# Substitutions in a minibinder against Podospora NADH-ubiquinone oxidoreductase

The target is NADH-ubiquinone oxidoreductase from Podospora.

Target sequence: MSGRYAFAKGLKEVRFLFCQTGEHSAATRSFLSRAYPIMKKNNPSTPIMLREAQGTLPKIYARYGLGQEKSQSLEGLSDKQIEDAVTQLVKNETS

Starting binder sequence: ILFFFEVIEKARPYLSPEEWDAITKDKNANYVVEFRELPDGILVYHFITGKGREWVLYLDADDNILKIERLRQ

Computed backbone of the complex, before any changes:
């Protein structure tokens, strides 16, 4: 698995939470606009859900099974920092 | 990809006024969206609104609406 955004096999689900118009979510929207097609293409059987809600701060959730879930705020991060945070969560088997 | 409001704006000519209002004017609306691309280049957007309406939108490579499935109203 040499492709960008190759998810760990233990990853069951990814969710992104963000606001449609809020400036605090702009970097998250930018990241998703470029990266979501790649992530889905490279991991077609892993649900990647986008929850768009007015007024919410940007956040990523990763569910690993057996009740394990991690989340991380994306507020205040640049596009690159968001990419690094997402990569860490989606390539993480468990902690 | 297109985010939900971008997709729904392209679908607007095919929606009733009630459907449009229910989607766009609910202050507490949130949306769960999943996107995928089919082998023939058709783009599929699956979304569920916070009130449980469930829709599948099929778009061509130029983001034109090809089909709308209303799974739950």
């Amino acid at each position: 698995m040499s492709g960008r955004y190759a998810f760990a096999k233990g990853l069951k689900e990814v969710r992104f939470l963000f606001c449609q118009t809020g400036e605090h979510s702009a970097a998250t929207r930018s990241f998703l606009s470029r990266a979501y097609p790649i992530m889905k293409k490279n991991n077609p059987s892993t649900p990647i859900m986008l929850r768009e809600a007015q007024g919410t701060l940007p956040k990523i959730y990763a569910r690993y099974g057996l009740g394990q879930e991690k989340s991380q705020s994306l507020e205040g991060l640049s596009d690159k920092q968001i990419e690094d945070a997402v990569t860490q969560l989606v390539k993480n088997e468990t902690s | 990809i297109l985010f939900f409001f971008e997709v729904i704006e392209k679908a607007r000519p095919y929606l009733s006024p009630e459907e449009w209002d229910a989607i766009t004017k609910d202050k507490n609306a949130n949306y769960v969206v999943e996107f995928r691309e089919l082998p023939d280049g058709i783009l599929v957007y699956h979304f569920i609104t916070g009130k449980g309406r469930e829709w599948v939108l099929y778009l061509d490579a130029d983001d034109n609406i090809l089909k709308i499935e209303r799974l739950r109203q």

All structures and effects described here are computed predictions, and none has been confirmed by experiment.

## 1. Candidate I65V

I65V seems to leave predicted affinity intact. Binder position 65 lies in a loop, where neither isoleucine nor the smaller valine makes steady contact with the target. Elsewhere, the backbone of binder N28 gains a hydrogen bond to target R51, without evident benefit. The starting design remains the baseline, the best design so far.

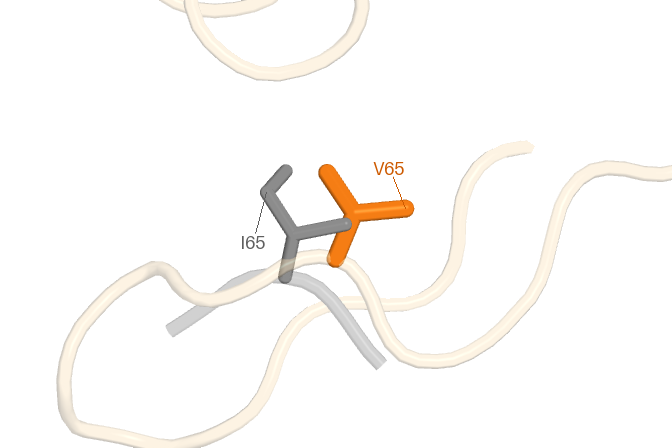
I65V, with no target residue near enough to draw; close-ups show the old side chain in gray, the new one in orange and target residues in blue. Only one of the repeated predictions is pictured each time, with dashes for its possible hydrogen bonds; the description keeps to bonds found in a majority of the models.

## 2. Candidate F47I

One would expect the F47I variant to bind more tightly than the baseline. Neither residue at this position in the binder's second strand touches the target steadily, yet the pose shifts. Binder F3, F4 and F5 gain packing against target E52, Q20 and T21, respectively. Binder I1 leaves target P37, F3 leaves target L50, and the F35 backbone loses its hydrogen bond to target Y36.

The backbone partners of target L50 and E52 are now binder F35 and V33, where they had been V33 and Y31. The benefit is presumably indirect, with the smaller, β-branched residue allowing the binder to settle differently. F47I enters the baseline.

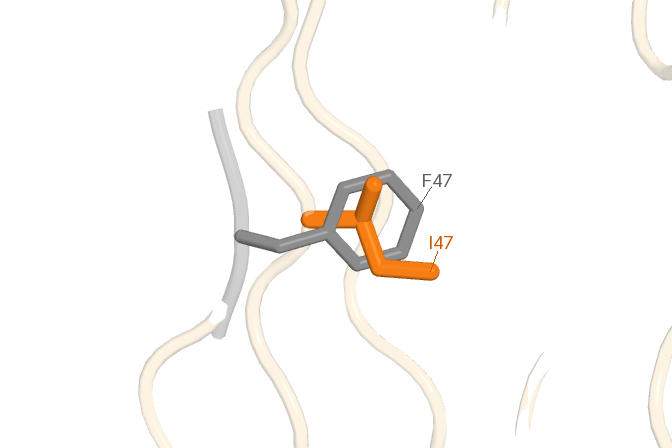
F47I in superposed binders, with no target residue near enough to draw.

## 3. Candidate E37F

E37F likely disfavors complex formation strongly, according to the prediction. In the baseline, E37 on the binder's first strand hydrogen-bonds to Y36 and packs against K40, both in a target helix. With phenylalanine, no reliable pose emerges. The ring cannot accept that hydrogen bond and offers no charge to complement the lysine, which may explain the loss. E37 is retained.

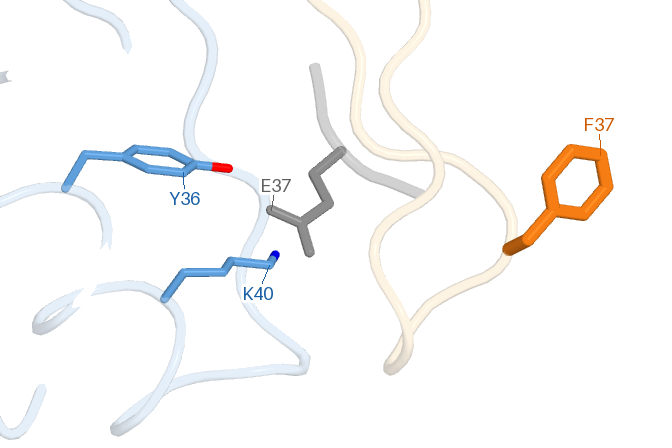
E37F in superposition, with target Y36 and K40.

## 4. Candidate E37Q

E37Q seems to diminish predicted affinity sharply. Glutamine preserves the length of glutamate and can still form hydrogen bonds, yet it gives up target Y36 and K40 and only grazes S45. Binder V33 also loses its backbone pairing with target E52, and binder E34 its packing and salt bridge with target R51. New packing of binder Y31 on target E52 does not compensate. Since the shape changes so little, the negative charge appears to matter, and the baseline keeps it.

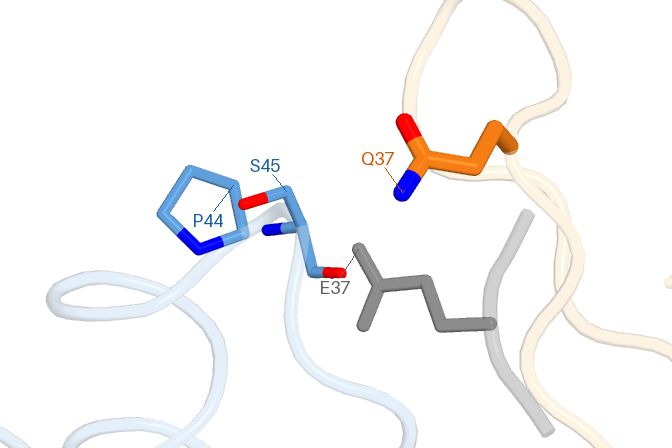
E37Q in superposition, with target P44 and S45.

## 5. Candidate E37V

The E37V variant is expected to bind far more weakly than the baseline, and it is rejected. Valine is short and nonpolar, unable to reproduce the hydrogen bond to target Y36, and the complex cannot be placed with confidence. Aromatic, amide and aliphatic replacements all fare badly here, suggesting that the site beside target Y36 and K40 favors a carboxylate.

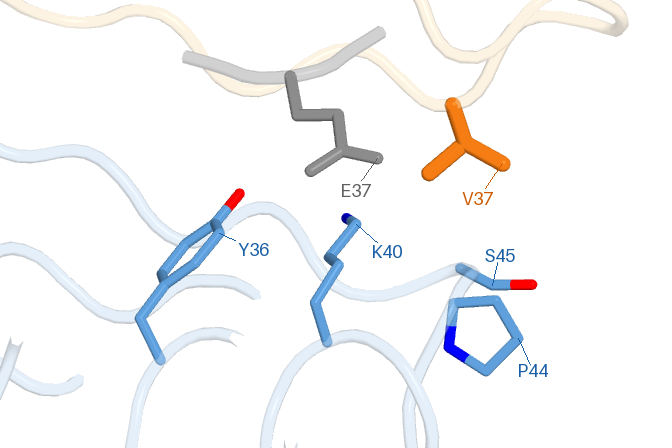
E37V in superposition, with target Y36, K40, P44 and S45.

## 6. Candidate E34L

E34L likely disfavors formation of the modelled complex. E34, on the binder's first strand, packs against target R51 and forms a salt bridge with it, whereas leucine merely brushes target I48 and M49. The pose shifts, binder V33 and F35 lose their backbone pairing with target E52 and L50, and F35 no longer packs on L50. The salt bridge may therefore help keep the strands aligned. The baseline is unchanged.

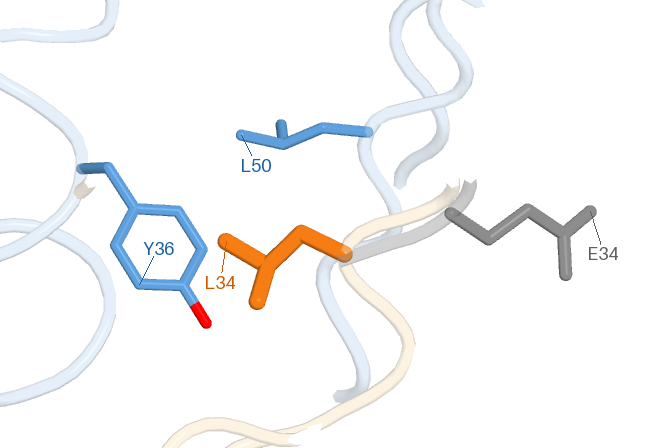
E34L in superposition, with target Y36 and L50.

## 7. Candidate I1P with V33N

Together, I1P and V33N seem to enhance predicted affinity. At the binder's N-terminus, proline keeps the packing that isoleucine had on target Y36 and adds target L50. In the first strand, N33 preserves the backbone pairing with target E52, while also packing against that residue and forming a further hydrogen bond to it.

An amide is a plausible partner for glutamate, as is a proline ring for a hydrophobic patch, but the gain cannot be assigned to either substitution alone. Both are carried forward.

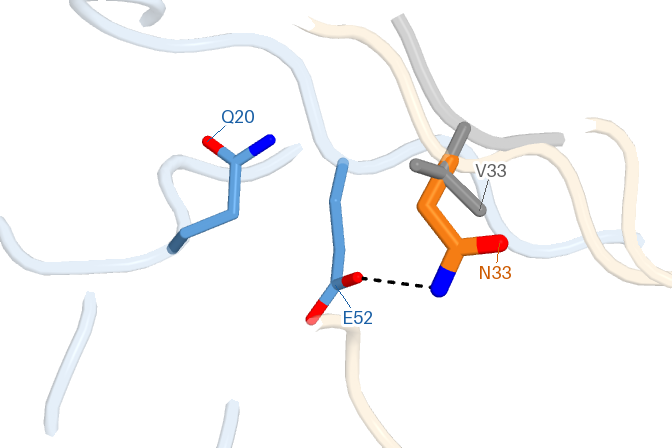
V33N, with target Q20 and E52.

## 8. Candidate F3I with F4L

One would expect the variant carrying F3I and F4L to bind much more weakly than the baseline. F3, in the binder's N-terminal loop, packs on target F18 and R29, and F4, in the first helix, hydrogen-bonds through its backbone to target E52. The variant has no dependable pose. Both replacements are hydrophobic, so the loss may concern aromatic size or shape, although either position could be responsible. Neither is kept.

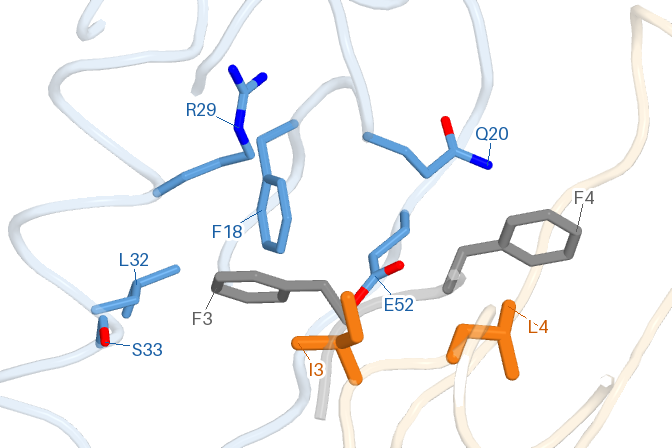
F3I and F4L, with target F18, Q20, R29, L32, S33 and E52.

## 9. Candidate F35K

F35K is predicted to disfavor complex formation strongly. From the binder's first strand, F35 packs on target Y36 and L50 and pairs with the L50 backbone, while lysine holds no lasting contact. In the shifted pose, binder Y31 loses target Q20 and binder N33 loses its pairing with target E52. Binder P1, F3 and F5 gain packing on target S33, L32 and Q20, respectively, but this is not enough. A flexible, charged side chain probably suits the hydrophobic patch poorly, and F35 stays.

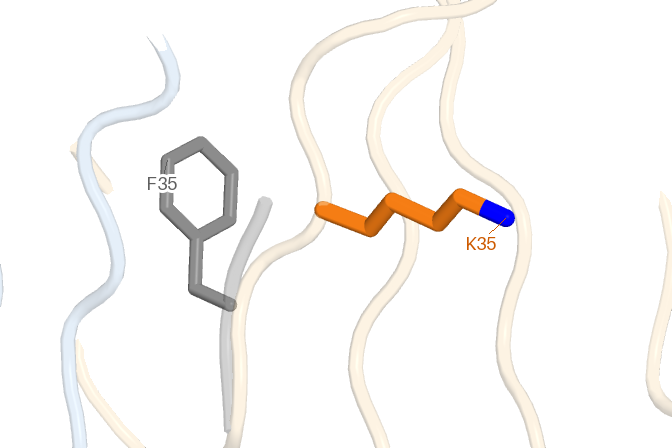
F35K in superposed binders, with no target residue near enough to draw.

## 10. Candidate F4L with E34P

F4L combined with E34P seems to diminish predicted affinity greatly. No credible pose remains to preserve the bond from the binder's F4 backbone to target E52, or the salt bridge from binder E34 to target R51. Proline removes the charge and, lacking a backbone NH, generally fits poorly within a strand. However, F4L is also present in candidate 8, so E34P cannot be singled out. The baseline stands.

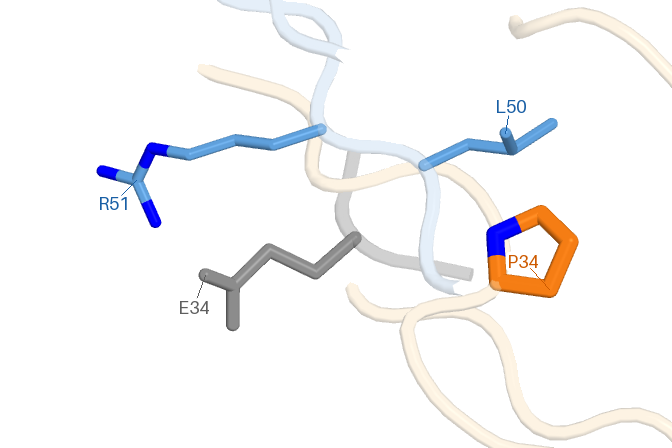
E34P in superposition, with target L50 and R51.

## 11. Candidate R36N

One would expect the R36N variant to bind about as tightly as the baseline. Arginine here only skims target M49, and asparagine similarly skims I48 and M49. Although binder position 36 lies between the sensitive F35 and E37, strand side chains alternate in direction, and this one apparently contributes little. R36 is retained.

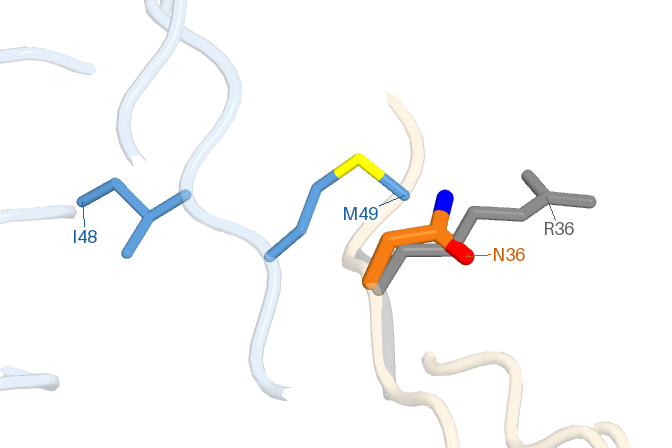
R36N, with target I48 and M49.

## 12. Candidate N33K

N33K likely disfavors complex formation by a wide margin in the prediction. Lysine keeps the backbone pairing and packing with target E52, and replaces the extra hydrogen bond of asparagine with a salt bridge. Meanwhile, the backbone of binder Y31 loses its hydrogen bond to target Q20.

The local contacts do not readily explain so large a loss. One possibility is that the long side chain disturbs the adjacent loop in a way that the compact valine and asparagine do not. N33 stays.

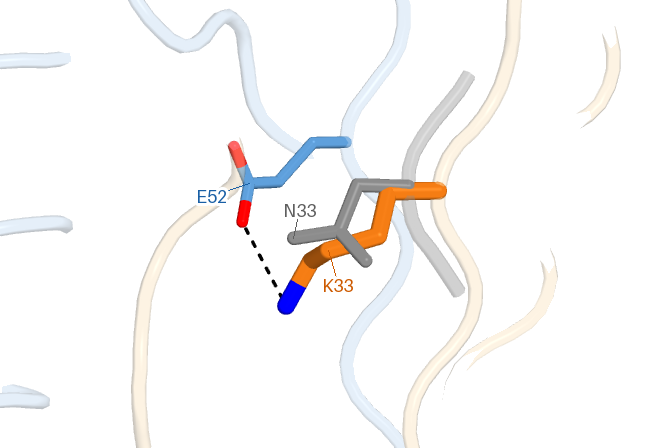
N33K, with target E52.

## 13. Candidate F3N with F35S

The combination of F3N and F35S seems to diminish predicted affinity severely, and it is discarded. Small polar residues replace the binder rings that cover target F18 and R29 (F3) and target Y36 and L50 (F35), and no confident complex results. Loss of nonpolar packing is a reasonable explanation, consistent with F35K, but the individual contributions are unresolved.

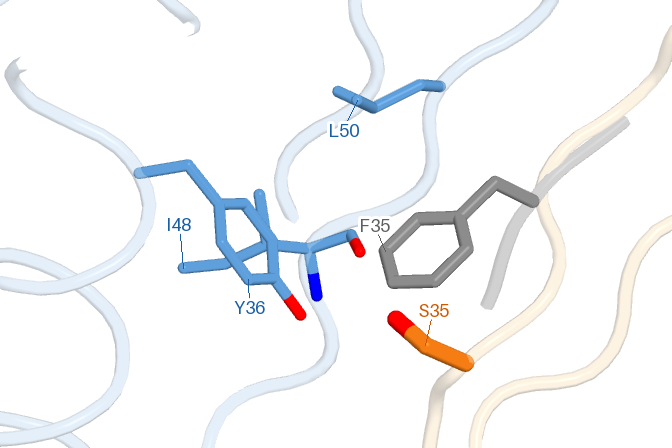
F35S in superposition, with target Y36, I48 and L50.

## 14. Candidate F3N with Y31R

The variant with F3N and Y31R is expected to bind about as tightly as the baseline. Binder N3 gives up target F18 and R29 and scarcely reaches E52. In the loop preceding the binder's first strand, R31 loses tyrosine's packing on target Q20 but keeps the backbone hydrogen bond to it. It also gains backbone pairing and further hydrogen bonding with target Q54.

These changes may offset one another, or both may be minor. F3 is dispensable at least in this setting, which points toward F35S as the greater problem in candidate 13. Neither substitution is adopted.

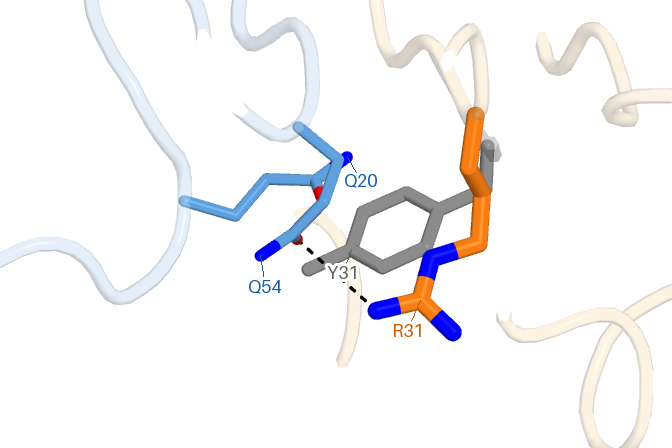
Y31R, with target Q20 and Q54.

## 15. Candidate Y31E

Y31E is predicted to disfavor complex formation heavily. Binder Y31 packs on target Q20 and bonds to it through the backbone, whereas the glutamate variant yields no trustworthy pose. Repulsion from nearby target E52 could contribute, though this is conjecture without a structure to support it. The baseline is unchanged.

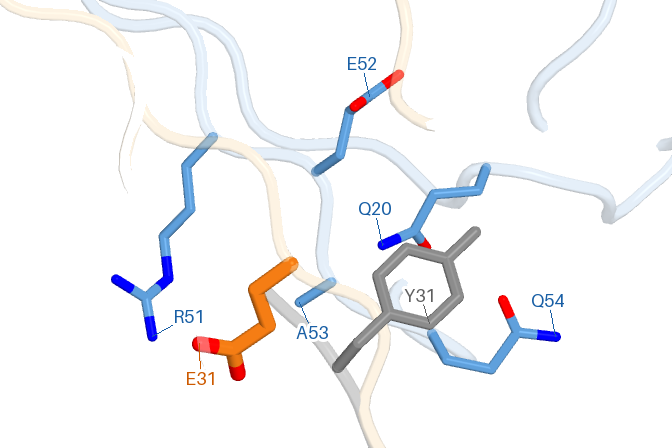
Y31E in superposition, with target Q20, R51, E52, A53 and Q54.

## 16. Candidate Y31P

Y31P seems to enhance predicted affinity. Proline loses the packing on target Q20 but preserves the backbone hydrogen bond, so added contact does not account for the gain. Its ring restricts backbone motion and may hold the binder loop in a shape that presents the carbonyl to Q20. Y31P joins the baseline.

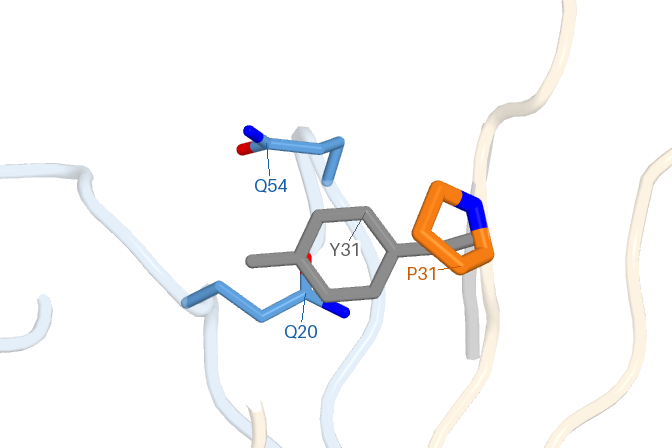
Y31P, with target Q20 and Q54.

## 17. Candidate P31M

One would expect the P31M variant to bind far more weakly than the baseline. The binder's backbone at this position abandons target Q20 and pairs with target E52 instead, as it did in the starting design. Because methionine is uncharged, repulsion cannot explain every loss at position 31. Tyrosine, arginine and proline all maintain the Q20 bond, suggesting that backbone placement is what counts. P31 is retained.

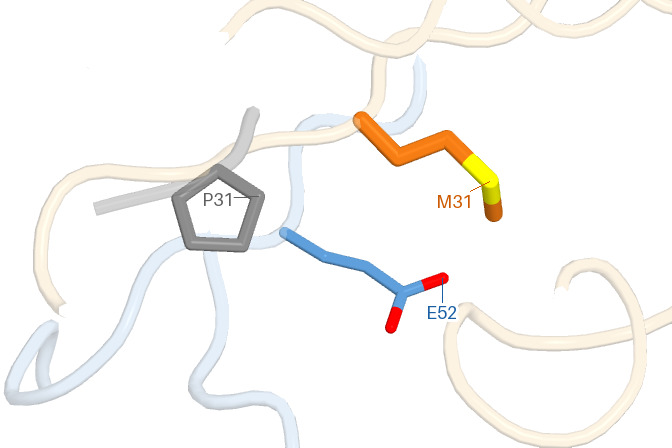
P31M in superposition, with target E52.

## 18. Candidate P31E with V32A

P31E together with V32A likely disfavors the modelled complex markedly. Binder E31 loses the backbone bond to target Q20 and lies only loosely against Q20 and E52 to Q54. In the first strand, A32 hardly reaches target R51 and E52, whereas valine packs on R51. Glutamate at position 31 is already unfavorable alone in candidate 15, so the cost of V32A is unknown. Neither substitution is kept.

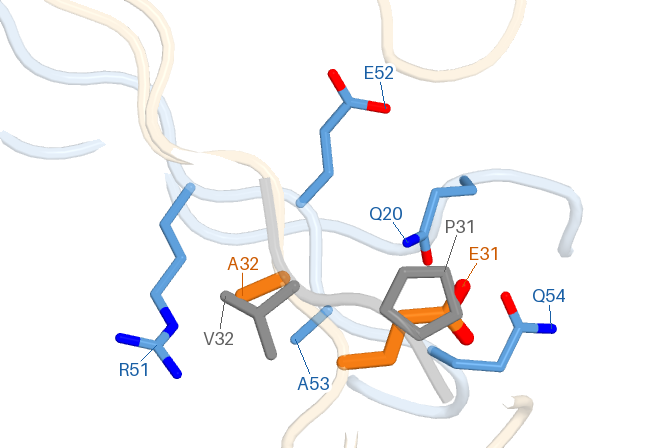
P31E and V32A, with target Q20, R51, E52, A53 and Q54.

## 19. Candidate F4A

F4A seems to diminish predicted affinity substantially. Alanine preserves the backbone hydrogen bond to target E52 but loses the ring's packing on target Q20. Binder F5 moves from target T21 to Q20, binder P1 leaves target L50, and binder P31 loses its bond to Q20. The F4 ring thus appears to organize contacts beyond its own, which would also fit the poor showing of both candidates containing F4L. F4 is retained.

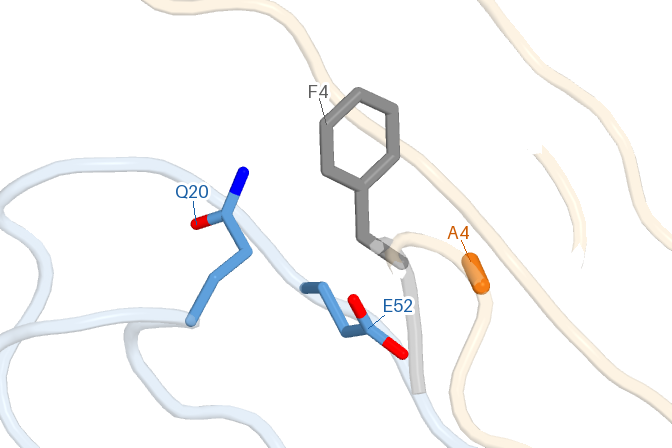
F4A, with target Q20 and E52.

## The resulting design and the target's preferences

The best design overall is candidate 16, which carries I1P, Y31P, V33N and F47I. It has a confidently modelled interface and is predicted to bind far better than the starting design.

Final binder sequence: PLFFFEVIEKARPYLSPEEWDAITKDKNANPVNEFRELPDGILVYHIITGKGREWVLYLDADDNILKIERLRQ

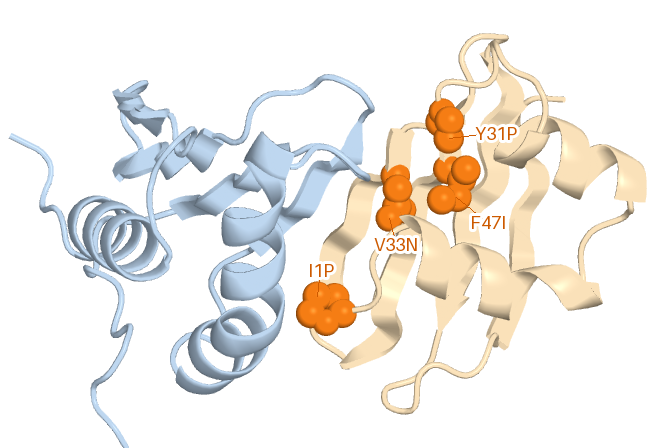
The whole final complex, with the target in pale blue, the binder in pale orange and side chains that differ from the start as orange spheres.

The predictions favor a binder strand that pairs with target L50 and E52 through positions 35 and 33, supported by suitable side chains. These are phenylalanine at 35 against target Y36 and L50, glutamate at 34 for target R51, and glutamate at 37 beside target Y36 and K40. Position 33 suits a compact residue, with asparagine favored in combination with P1, and V32 supplies packing on target R51.

Near target Q20, the predictions favor an aromatic ring at binder position 4 and a proline at 31 that keeps its backbone hydrogen bond. Away from the interface, isoleucine is preferred to phenylalanine at 47, apparently through its effect on the pose. Binder positions 36 and 65 tolerate the substitutions tried, and F3 can be replaced by asparagine at least when R31 is present.

The changes to avoid, on this computed evidence, are removing the charge at binder position 34 or 37, making 35 polar or charged, shrinking F4, and placing glutamate or methionine at 31. Lysine at 33 is also disfavored, even though it forms a salt bridge with target E52.